Refining a minibinder against a TIGR03086 family protein

The starting design is a 66-residue helical minibinder that sits against a TIGR03086 family protein from Actinomycetes, mainly through its second and third helices and the loop between them. The structures and binding changes described here are all computed, and none is measured.

Target sequence: MRAVAQTEDVIASVDEEQLDEPTPCAEFDVRTLLGHLVSVIRRVDVVGSGGSAFDVPPVAADVTDDAWLTAFQRARAAMEETWSDEAVLDQVLVLPFGEMPGRAALDGYSMEFTAHGWDLAKAVGAVDRLDPQLAEAVLPKAHRMLAAEGREQLPFDPVVEVPAGAGPYDQLVGWMGRQP

Starting binder: MLTFKERVKKELEELRKKPDDPSEKDIKAAERLAEQYQYLSFAGQSIKLEIEAFKFLQFLKKKEKK

Backbone model:
């Protein structure tokens, strides 16, 4: 919810001239990251509708360079309608994050949108659009999902230390193994 | 010991060696692999492996229906 709204705001700030710029994620340029974000929100809608996340491509290929915001907004509206049904929130879903009620699944997706929202904002110079309270809310969830050590068999890199007094986004992305 | 990324890449390579007549078991294996790839994109580590696994899964599903 908040993470998706913030992601939309960051997408609105992207210029077409920036689409080939790198992001903090080595395999993602801005265009690829935008396609991934549209794909993730579409997957959330599909899963909430009882469909298979495996039918949604990981990067949306159907969006023209001038239509990223419109595509995200359309998918967000569909997702919000699907997930407004209380039955979806209480149903135990089989997700890439594990089996959990829909309410708990939103915590995992919130983390993903918050992290990728930062990736995009960093790439396009929009970090000032990010709400520090969102990262503050997500950080304890990230601590619960990712142990401080023992990540050798996990996809996340080791914790990146941040300076004393670092803001909550630096703390969050450093915890997730990204370089702030 | 293989890292997470190395292990899932190896699993994809082994699955691609299977016969052109995919079973339901092969499709379920490809689905389990695709689940693990979403962690790589979430972690910012890879999107290329997720794309490859998705394409392979769609290929297997198309072959099953024929």
């Amino acid at each position: 919810m908040r993470a998706v709204a913030q992601t939309e705001d960051v997408i609105a700030s992207v210029d077409e001239e920036q689409l080939d710029e790198p992001t903090p994620c080595a395999e993602f340029d801005v265009r690829t990251l935008l396609g991934h974000l549209v794909s993730v929100i579409r997957r959330v809608d599909v899963v909430g509708s009882g469909g298979s996340a495996f039918d949604v491509p990981p990067v949306a290929a159907d969006v023209t360079d001038d239509a990223w915001l419109t595509a995200f907004q359309r998918a967000r509206a569909a997702m919000e309608e699907t997930w407004s049904d209380e039955a979806v929130l209480d149903q135990v879903l089989v997700l890439p994050f594990g089996e959990m009620p829909g309410r708990a699944a939103l915590d995992g997706y919130s983390m993903e949108f918050t992290a990728h929202g930062w990736d995009l904002a960093k790439a396009v110079g929009a970090v000032d659009r990010l709400d520090p309270q969102l990262a503050e809310a997500v950080l304890p969830k990230a601590h619960r999902m990712l142990a401080a050590e023992g990540r050798e068999q996990l996809p996340f890199d080791p914790v990146v230390e941040v300076p004393a007094g670092a803001g909550p986004y630096d703390q969050l992305v450093g915890w997730m193994g990204r370089q702030p | 010991m293989l890292t997470f990324k190395e292990r899932v890449k190896k699993e994809l390579e082994e699955l691609r060696k299977k016969p052109d007549d995919p079973s339901e078991k092969d499709i379920k294996a490809a689905e389990r692999l695709a689940e693990q790839y979403q962690y790589l994109s979430f972690a910012g580590q890879s999107i290329k492996l997720e794309i490859e696994a998705f394409k392979f899964l769609q290929f297997l599903k198309k072959k099953e229906k024929k």

The binder's second helix runs past target Phe54, Pro96 and Phe97 and ends with Phe42 and Ala43 against target Phe156. Its third helix follows the target loop from Asp55 to Val59. Each step modifies the baseline, meaning the best design so far, and is compared with it. Replacements always refer to binder residues.

The first step pairs Glu35 to Ala with Tyr39 to Leu, and the result is a better predicted binder. Ala35 keeps target Phe54 and adds Pro96. Leu39 gives up the tyrosine's hydrogen bond to the backbone of target Pro96 but still packs against Pro96, Phe97 and Pro155. Removing a charge and a hydroxyl plausibly suits this nonpolar surface, though neither replacement can be credited separately. Both are carried forward.

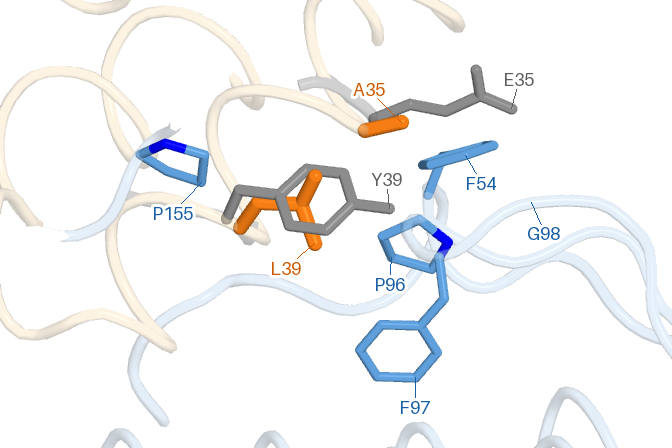
Glu35 to Ala and Tyr39 to Leu near target Phe54, Pro96, Phe97 and Pro155, with old side chains gray, new ones orange and target residues blue. Each close-up shows one of several predicted models, with close polar atoms joined by dashes; the description keeps to bonds found in a majority of the models.

Ala43 to Val, in the second helix, is expected to hurt. Alanine touches target Pro155 and Phe156, while valine keeps only Phe156. Next door, binder Phe42 loses both Phe156 and its backbone hydrogen bond to target Arg178. The branched side chain probably needs more room than this spot offers.

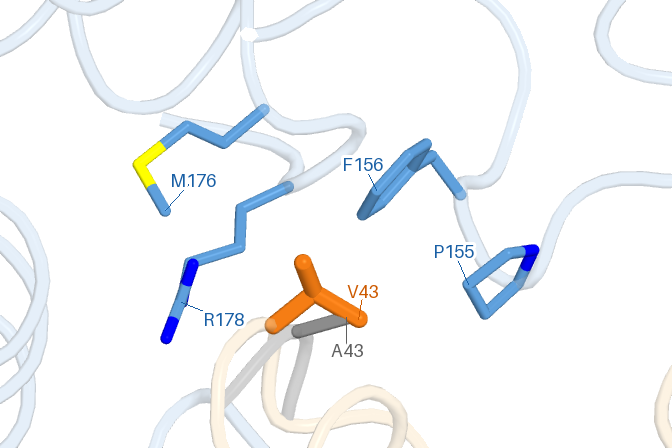
Ala43 to Val beside target Pro155, Phe156 and Arg178.

With Gln38 to Met, the modelled interface improves. Glutamine lies against target Arg43, Phe54 and Pro96 and hydrogen-bonds to the backbone of Ala53. Methionine trades that bond for packing against Ala53 and Phe97, keeping the other contacts. A flexible, nonpolar chain seems a better match for a site lined with rings. Met38 joins the baseline.

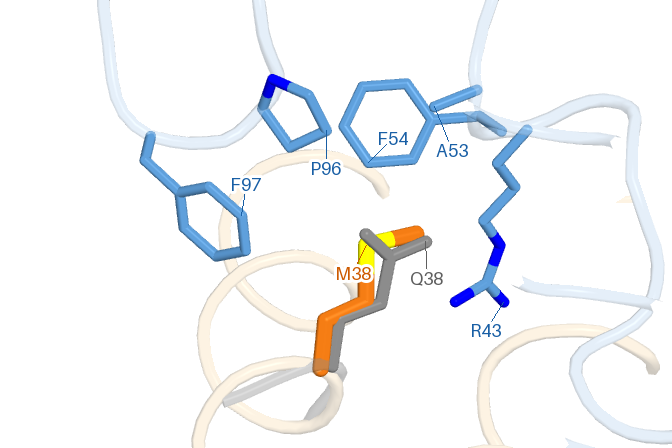
Gln38 to Met among target Arg43, Ala53, Phe54, Pro96 and Phe97.

Phe42 to Met gives a poorer predicted binder. At the end of the second helix, phenylalanine contacts target Met111, Glu112, Met145 and Phe156. Methionine picks up Phe97 but loses Met111, Met145 and the backbone hydrogen bond to Arg178. The broad, rigid ring likely fills this pocket better than a slender chain can.

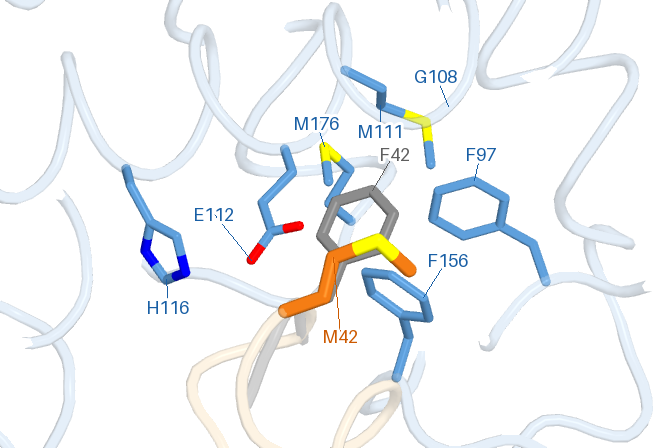
Phe42 to Met near target Phe97, Met111, Glu112 and Phe156.

Changing the binder's Phe54 to Tyr leaves predicted binding about the same. Either ring, projecting from the third helix, rests on target Val56, Pro57 and Pro58, although tyrosine no longer touches Asp55. The added hydroxyl finds no hydrogen-bond partner on the target, and the baseline keeps phenylalanine.

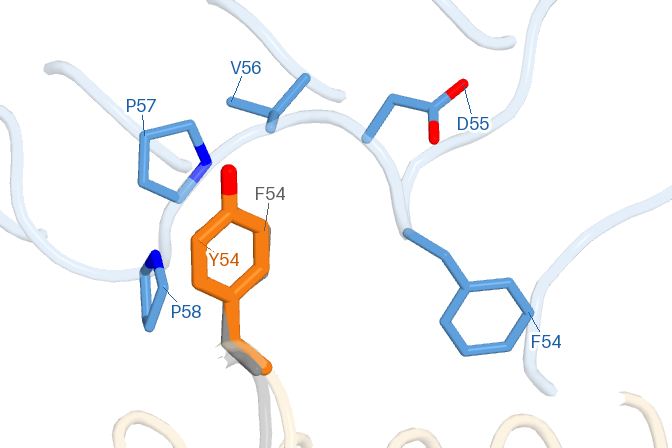
Binder Phe54 to Tyr along target Asp55, Val56, Pro57 and Pro58.

When Ala35 goes to Leu, the design is predicted to bind worse. Leucine retains target Phe54 and Pro96 and also reaches Leu95, but binder Phe42 shifts away from target Met145 and onto Phe97. Extra bulk here may disturb the seating of the second helix, so a new contact need not be a gain.

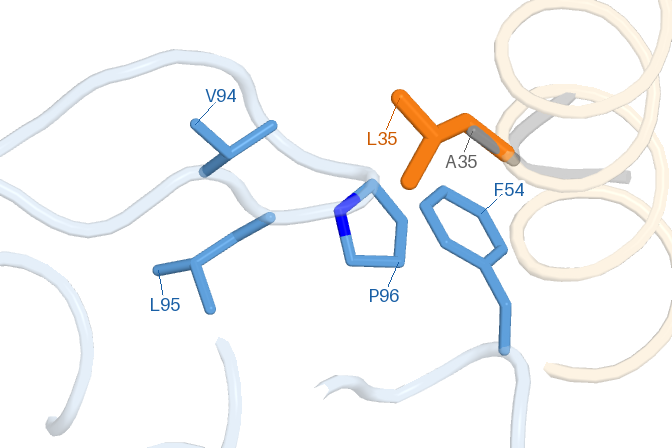
Ala35 to Leu beside target Phe54, Leu95 and Pro96.

Combining Phe42 to Met with Phe54 to Tyr is expected to hurt. Met42 holds only target Glu112 and Phe156, without the backbone bond to Arg178, while Tyr54 sits as it did on its own. Given their separate results, the methionine is the likely cause.

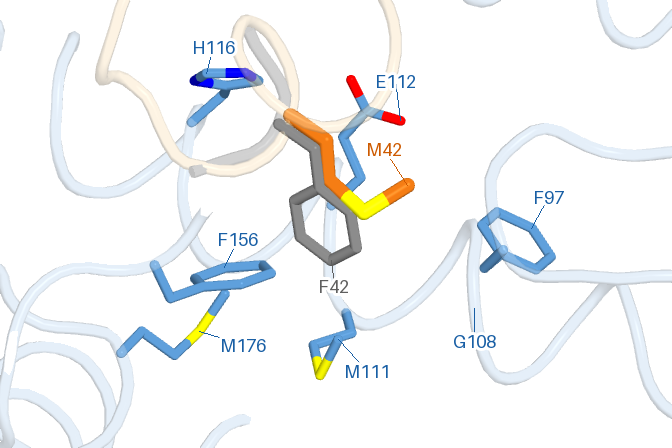
Phe42 to Met near target Met111, Glu112 and Phe156.

Phe54 to Tyr together with Lys66 to Gln makes a better predicted binder. Tyr54 again covers target Val56, Pro57 and Pro58, and binder Ala35 gains target Phe97, just as with tyrosine alone. Position 66, at the binder's C-terminus, has no lasting target contact in either form. The difference from tyrosine alone points to the glutamine or the pairing, but the contacts do not explain it. Both replacements enter the baseline.

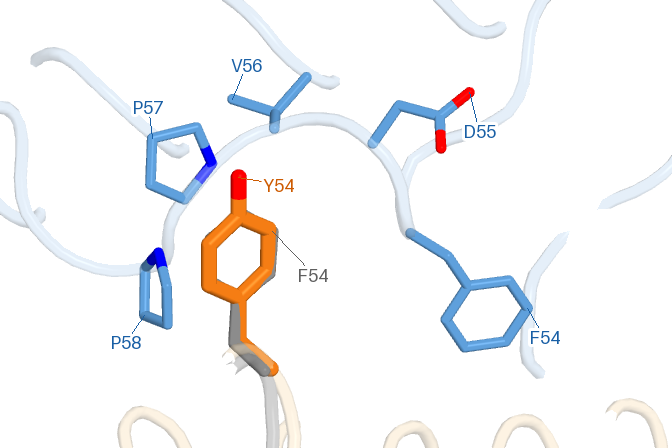
Binder Phe54 to Tyr over target Val56, Pro57 and Pro58.

Next, Ala34 to Leu is expected to help. This second-helix position touches target Phe54 both before and after, with no new partner. The larger hydrocarbon side chain presumably covers more of that aromatic ring. Leu34 is kept.

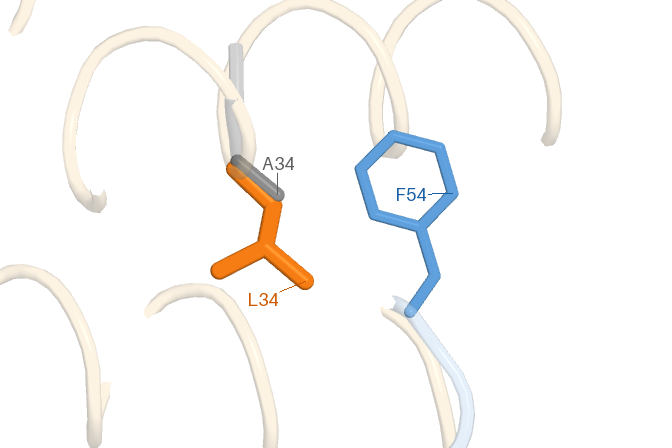
Ala34 to Leu next to target Phe54.

With Gln36 to Gly and Phe42 to Met, the modelled interface deteriorates. Position 36, in the second helix, has no persistent contact with the target either way. Met42 again exchanges target Met111 and Met145 for Phe97, though the backbone bond to Arg178 survives. Binder Ala35 and Met38 both lose target Phe97. Either replacement could contribute.

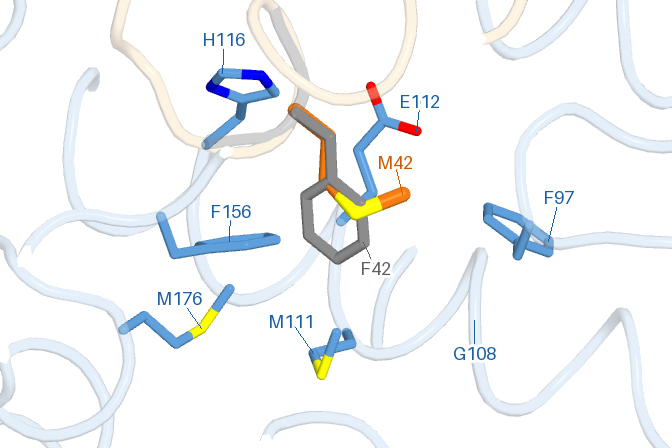
Phe42 to Met among target Phe97, Met111, Glu112 and Phe156.

Gln36 to Gly by itself is predicted to bind worse. Neither residue engages the target, yet binder Ala35 and Met38 again lose target Phe97, and binder Phe42 loses target Met145. Glycine makes a backbone more flexible and is unfavorable within helices, so it may loosen the helix that presents these side chains.

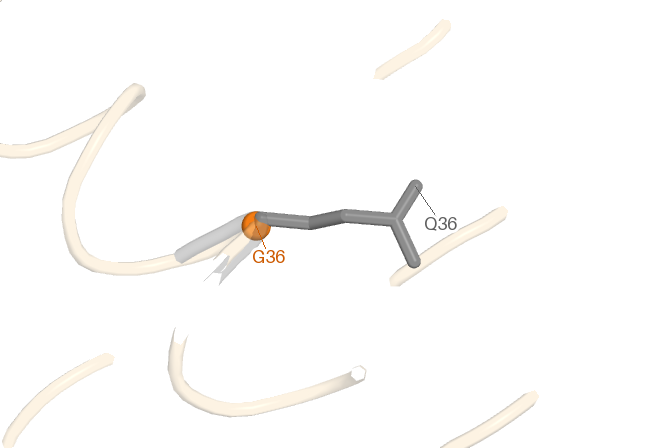
Gln36 to Gly, with no target residue close enough to be drawn.

Ala43 to Val, now on the updated baseline, gives a much poorer predicted binder. Valine gains a backbone hydrogen bond to target Arg178 but again loses Pro155. Binder Phe42 loses its own bond to Arg178, along with its packing against target Met145 and Phe156. The repeated disruption supports the idea that bulk at position 43 dislodges the neighboring ring.

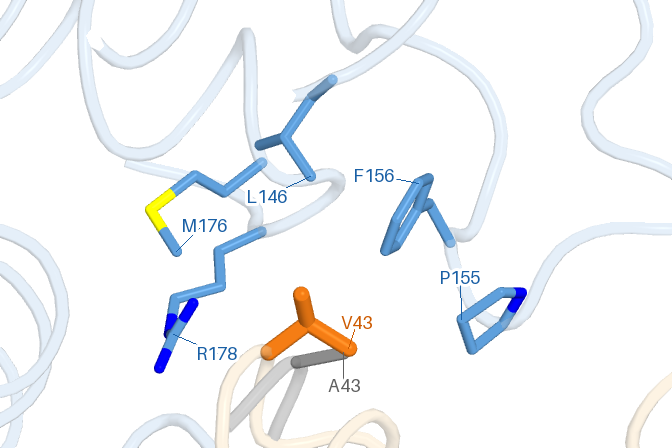
Ala43 to Val near target Leu146, Pro155, Phe156 and Arg178.

Phe42 to Met plus Gln45 to Lys is expected to hurt. In the loop after the second helix, lysine turns glutamine's hydrogen bond with target Asp157 into a salt bridge. Met42 keeps target Met111 this time and adds Phe97, but still misses Met145. The new charge pair apparently cannot offset losing the ring, although the lysine's own effect is not isolated.

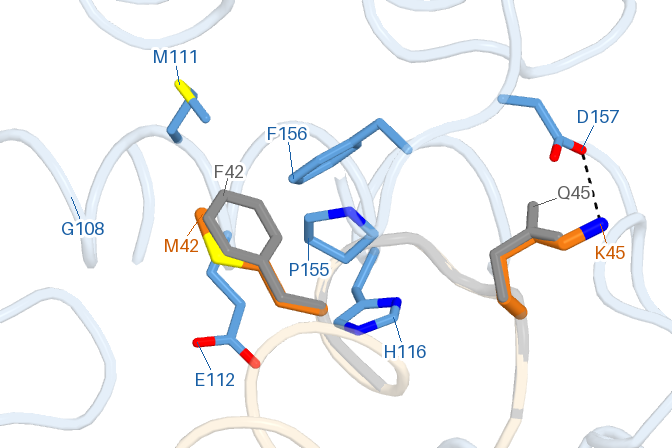
Phe42 to Met and Gln45 to Lys near target Met111, Glu112, Phe156 and Asp157.

The modelled interface deteriorates with Phe42 to Tyr and Glu50 to Asp. Tyr42 hydrogen-bonds to the backbone of target Gly108 and loses Met145, while its own backbone switches partners from Arg178 to His116. In the third helix, the shorter Asp50 still touches target Pro58 but loses glutamate's salt bridge to Arg43. The cost could come from burying a hydroxyl, breaking the charge pair, or both.

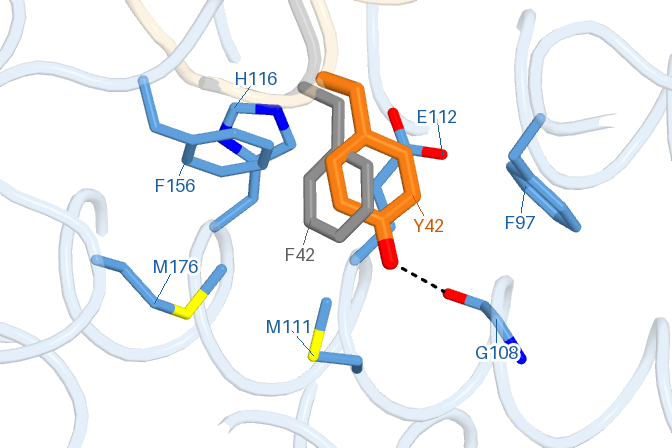
Phe42 to Tyr near target Gly108, Met111, Glu112, His116 and Phe156.

Met38 to Phe with Ser41 to Val is predicted to bind worse. Phe38 retains methionine's partners and adds target Ala53. Val41, late in the second helix, keeps serine's backbone hydrogen bond to target His116 and adds packing against Phe28 and His36. The contacts alone do not account for the result. Crowding by the rigid ring or the branched valine is one possibility.

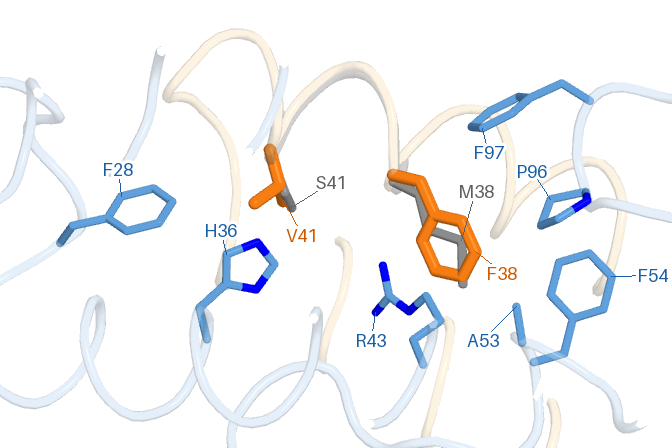
Met38 to Phe and Ser41 to Val among target Phe28, His36, Arg43, Ala53, Phe54 and Phe97.

Arg16 to Lys makes no appreciable difference to predicted binding. This first-helix position stays positively charged and has no regular contact with the target in either form. The baseline retains arginine.

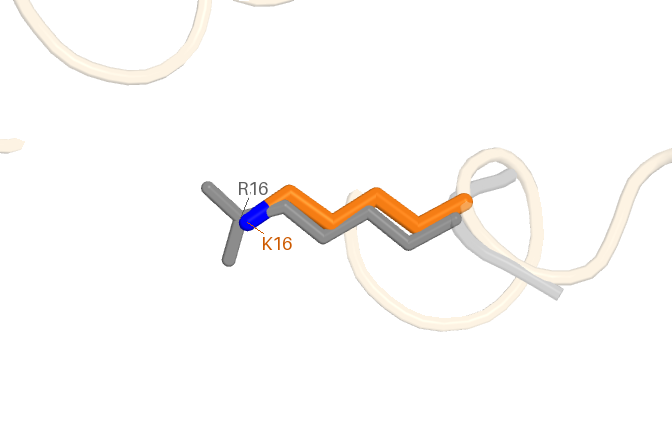
Arg16 to Lys, with no target residue near enough to be shown.

With Leu2 to Tyr, near the N-terminus, the modelled interface is essentially unchanged. Both residues hydrogen-bond to target Gln153 through their backbone, which probably explains why the side chain matters little. Leucine stays.

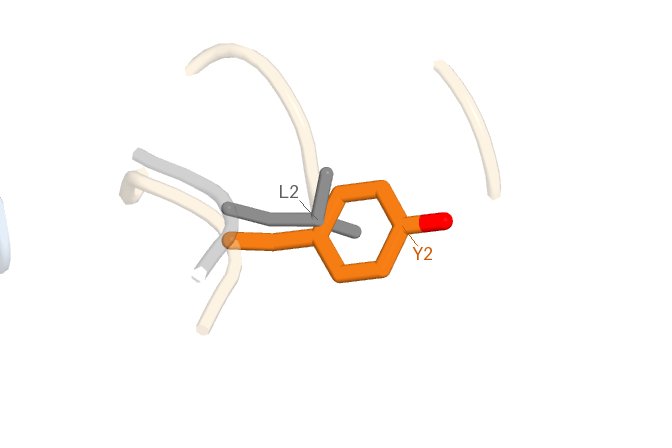
Leu2 to Tyr, with no target residue within drawing range.

The best design overall carries Ala34 to Leu, Glu35 to Ala, Gln38 to Met, Tyr39 to Leu, Phe54 to Tyr and Lys66 to Gln. It is a far better predicted binder than the start, and its interface is modelled with confidence.

Final binder: MLTFKERVKKELEELRKKPDDPSEKDIKAAERLLAQYMLLSFAGQSIKLEIEAYKFLQFLKKKEKQ

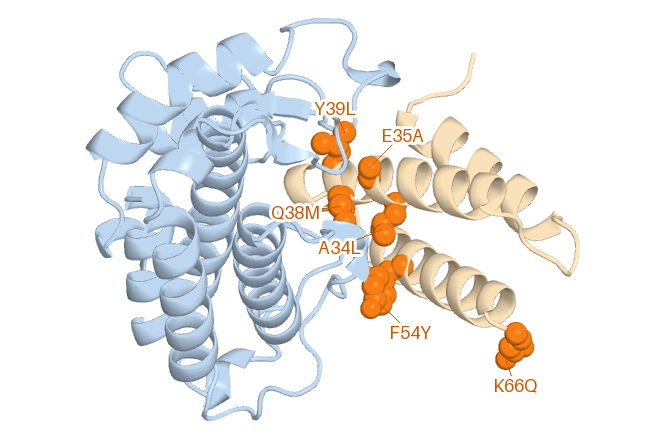
The final complex, with the target pale blue, the binder pale orange and side chains that differ from the start as orange spheres.

For this target, the predictions favor a nonpolar face on the binder's second helix, sized position by position: leucine at 34, small alanine at 35, flexible methionine at 38 and leucine at 39, together covering target Phe54, Pro96, Phe97 and Pro155. They favor phenylalanine at 42, against target Met111, Met145 and Phe156, with a small alanine beside it at 43. On the third helix, either phenylalanine or tyrosine at 54 suits the target's Val56 to Pro58 stretch. The best design also retains binder Ile47 against target Phe28 and His36, which was never varied, and the salt bridge from binder Glu50 to target Arg43.

The predictions argue against leucine at 35, valine at 43, methionine at 42 and glycine at 36. Tyr42 with Asp50, and Phe38 with Val41, are disfavored as pairs. Overall, they favor close nonpolar packing on a well-supported helix over simply adding bulk or contacts.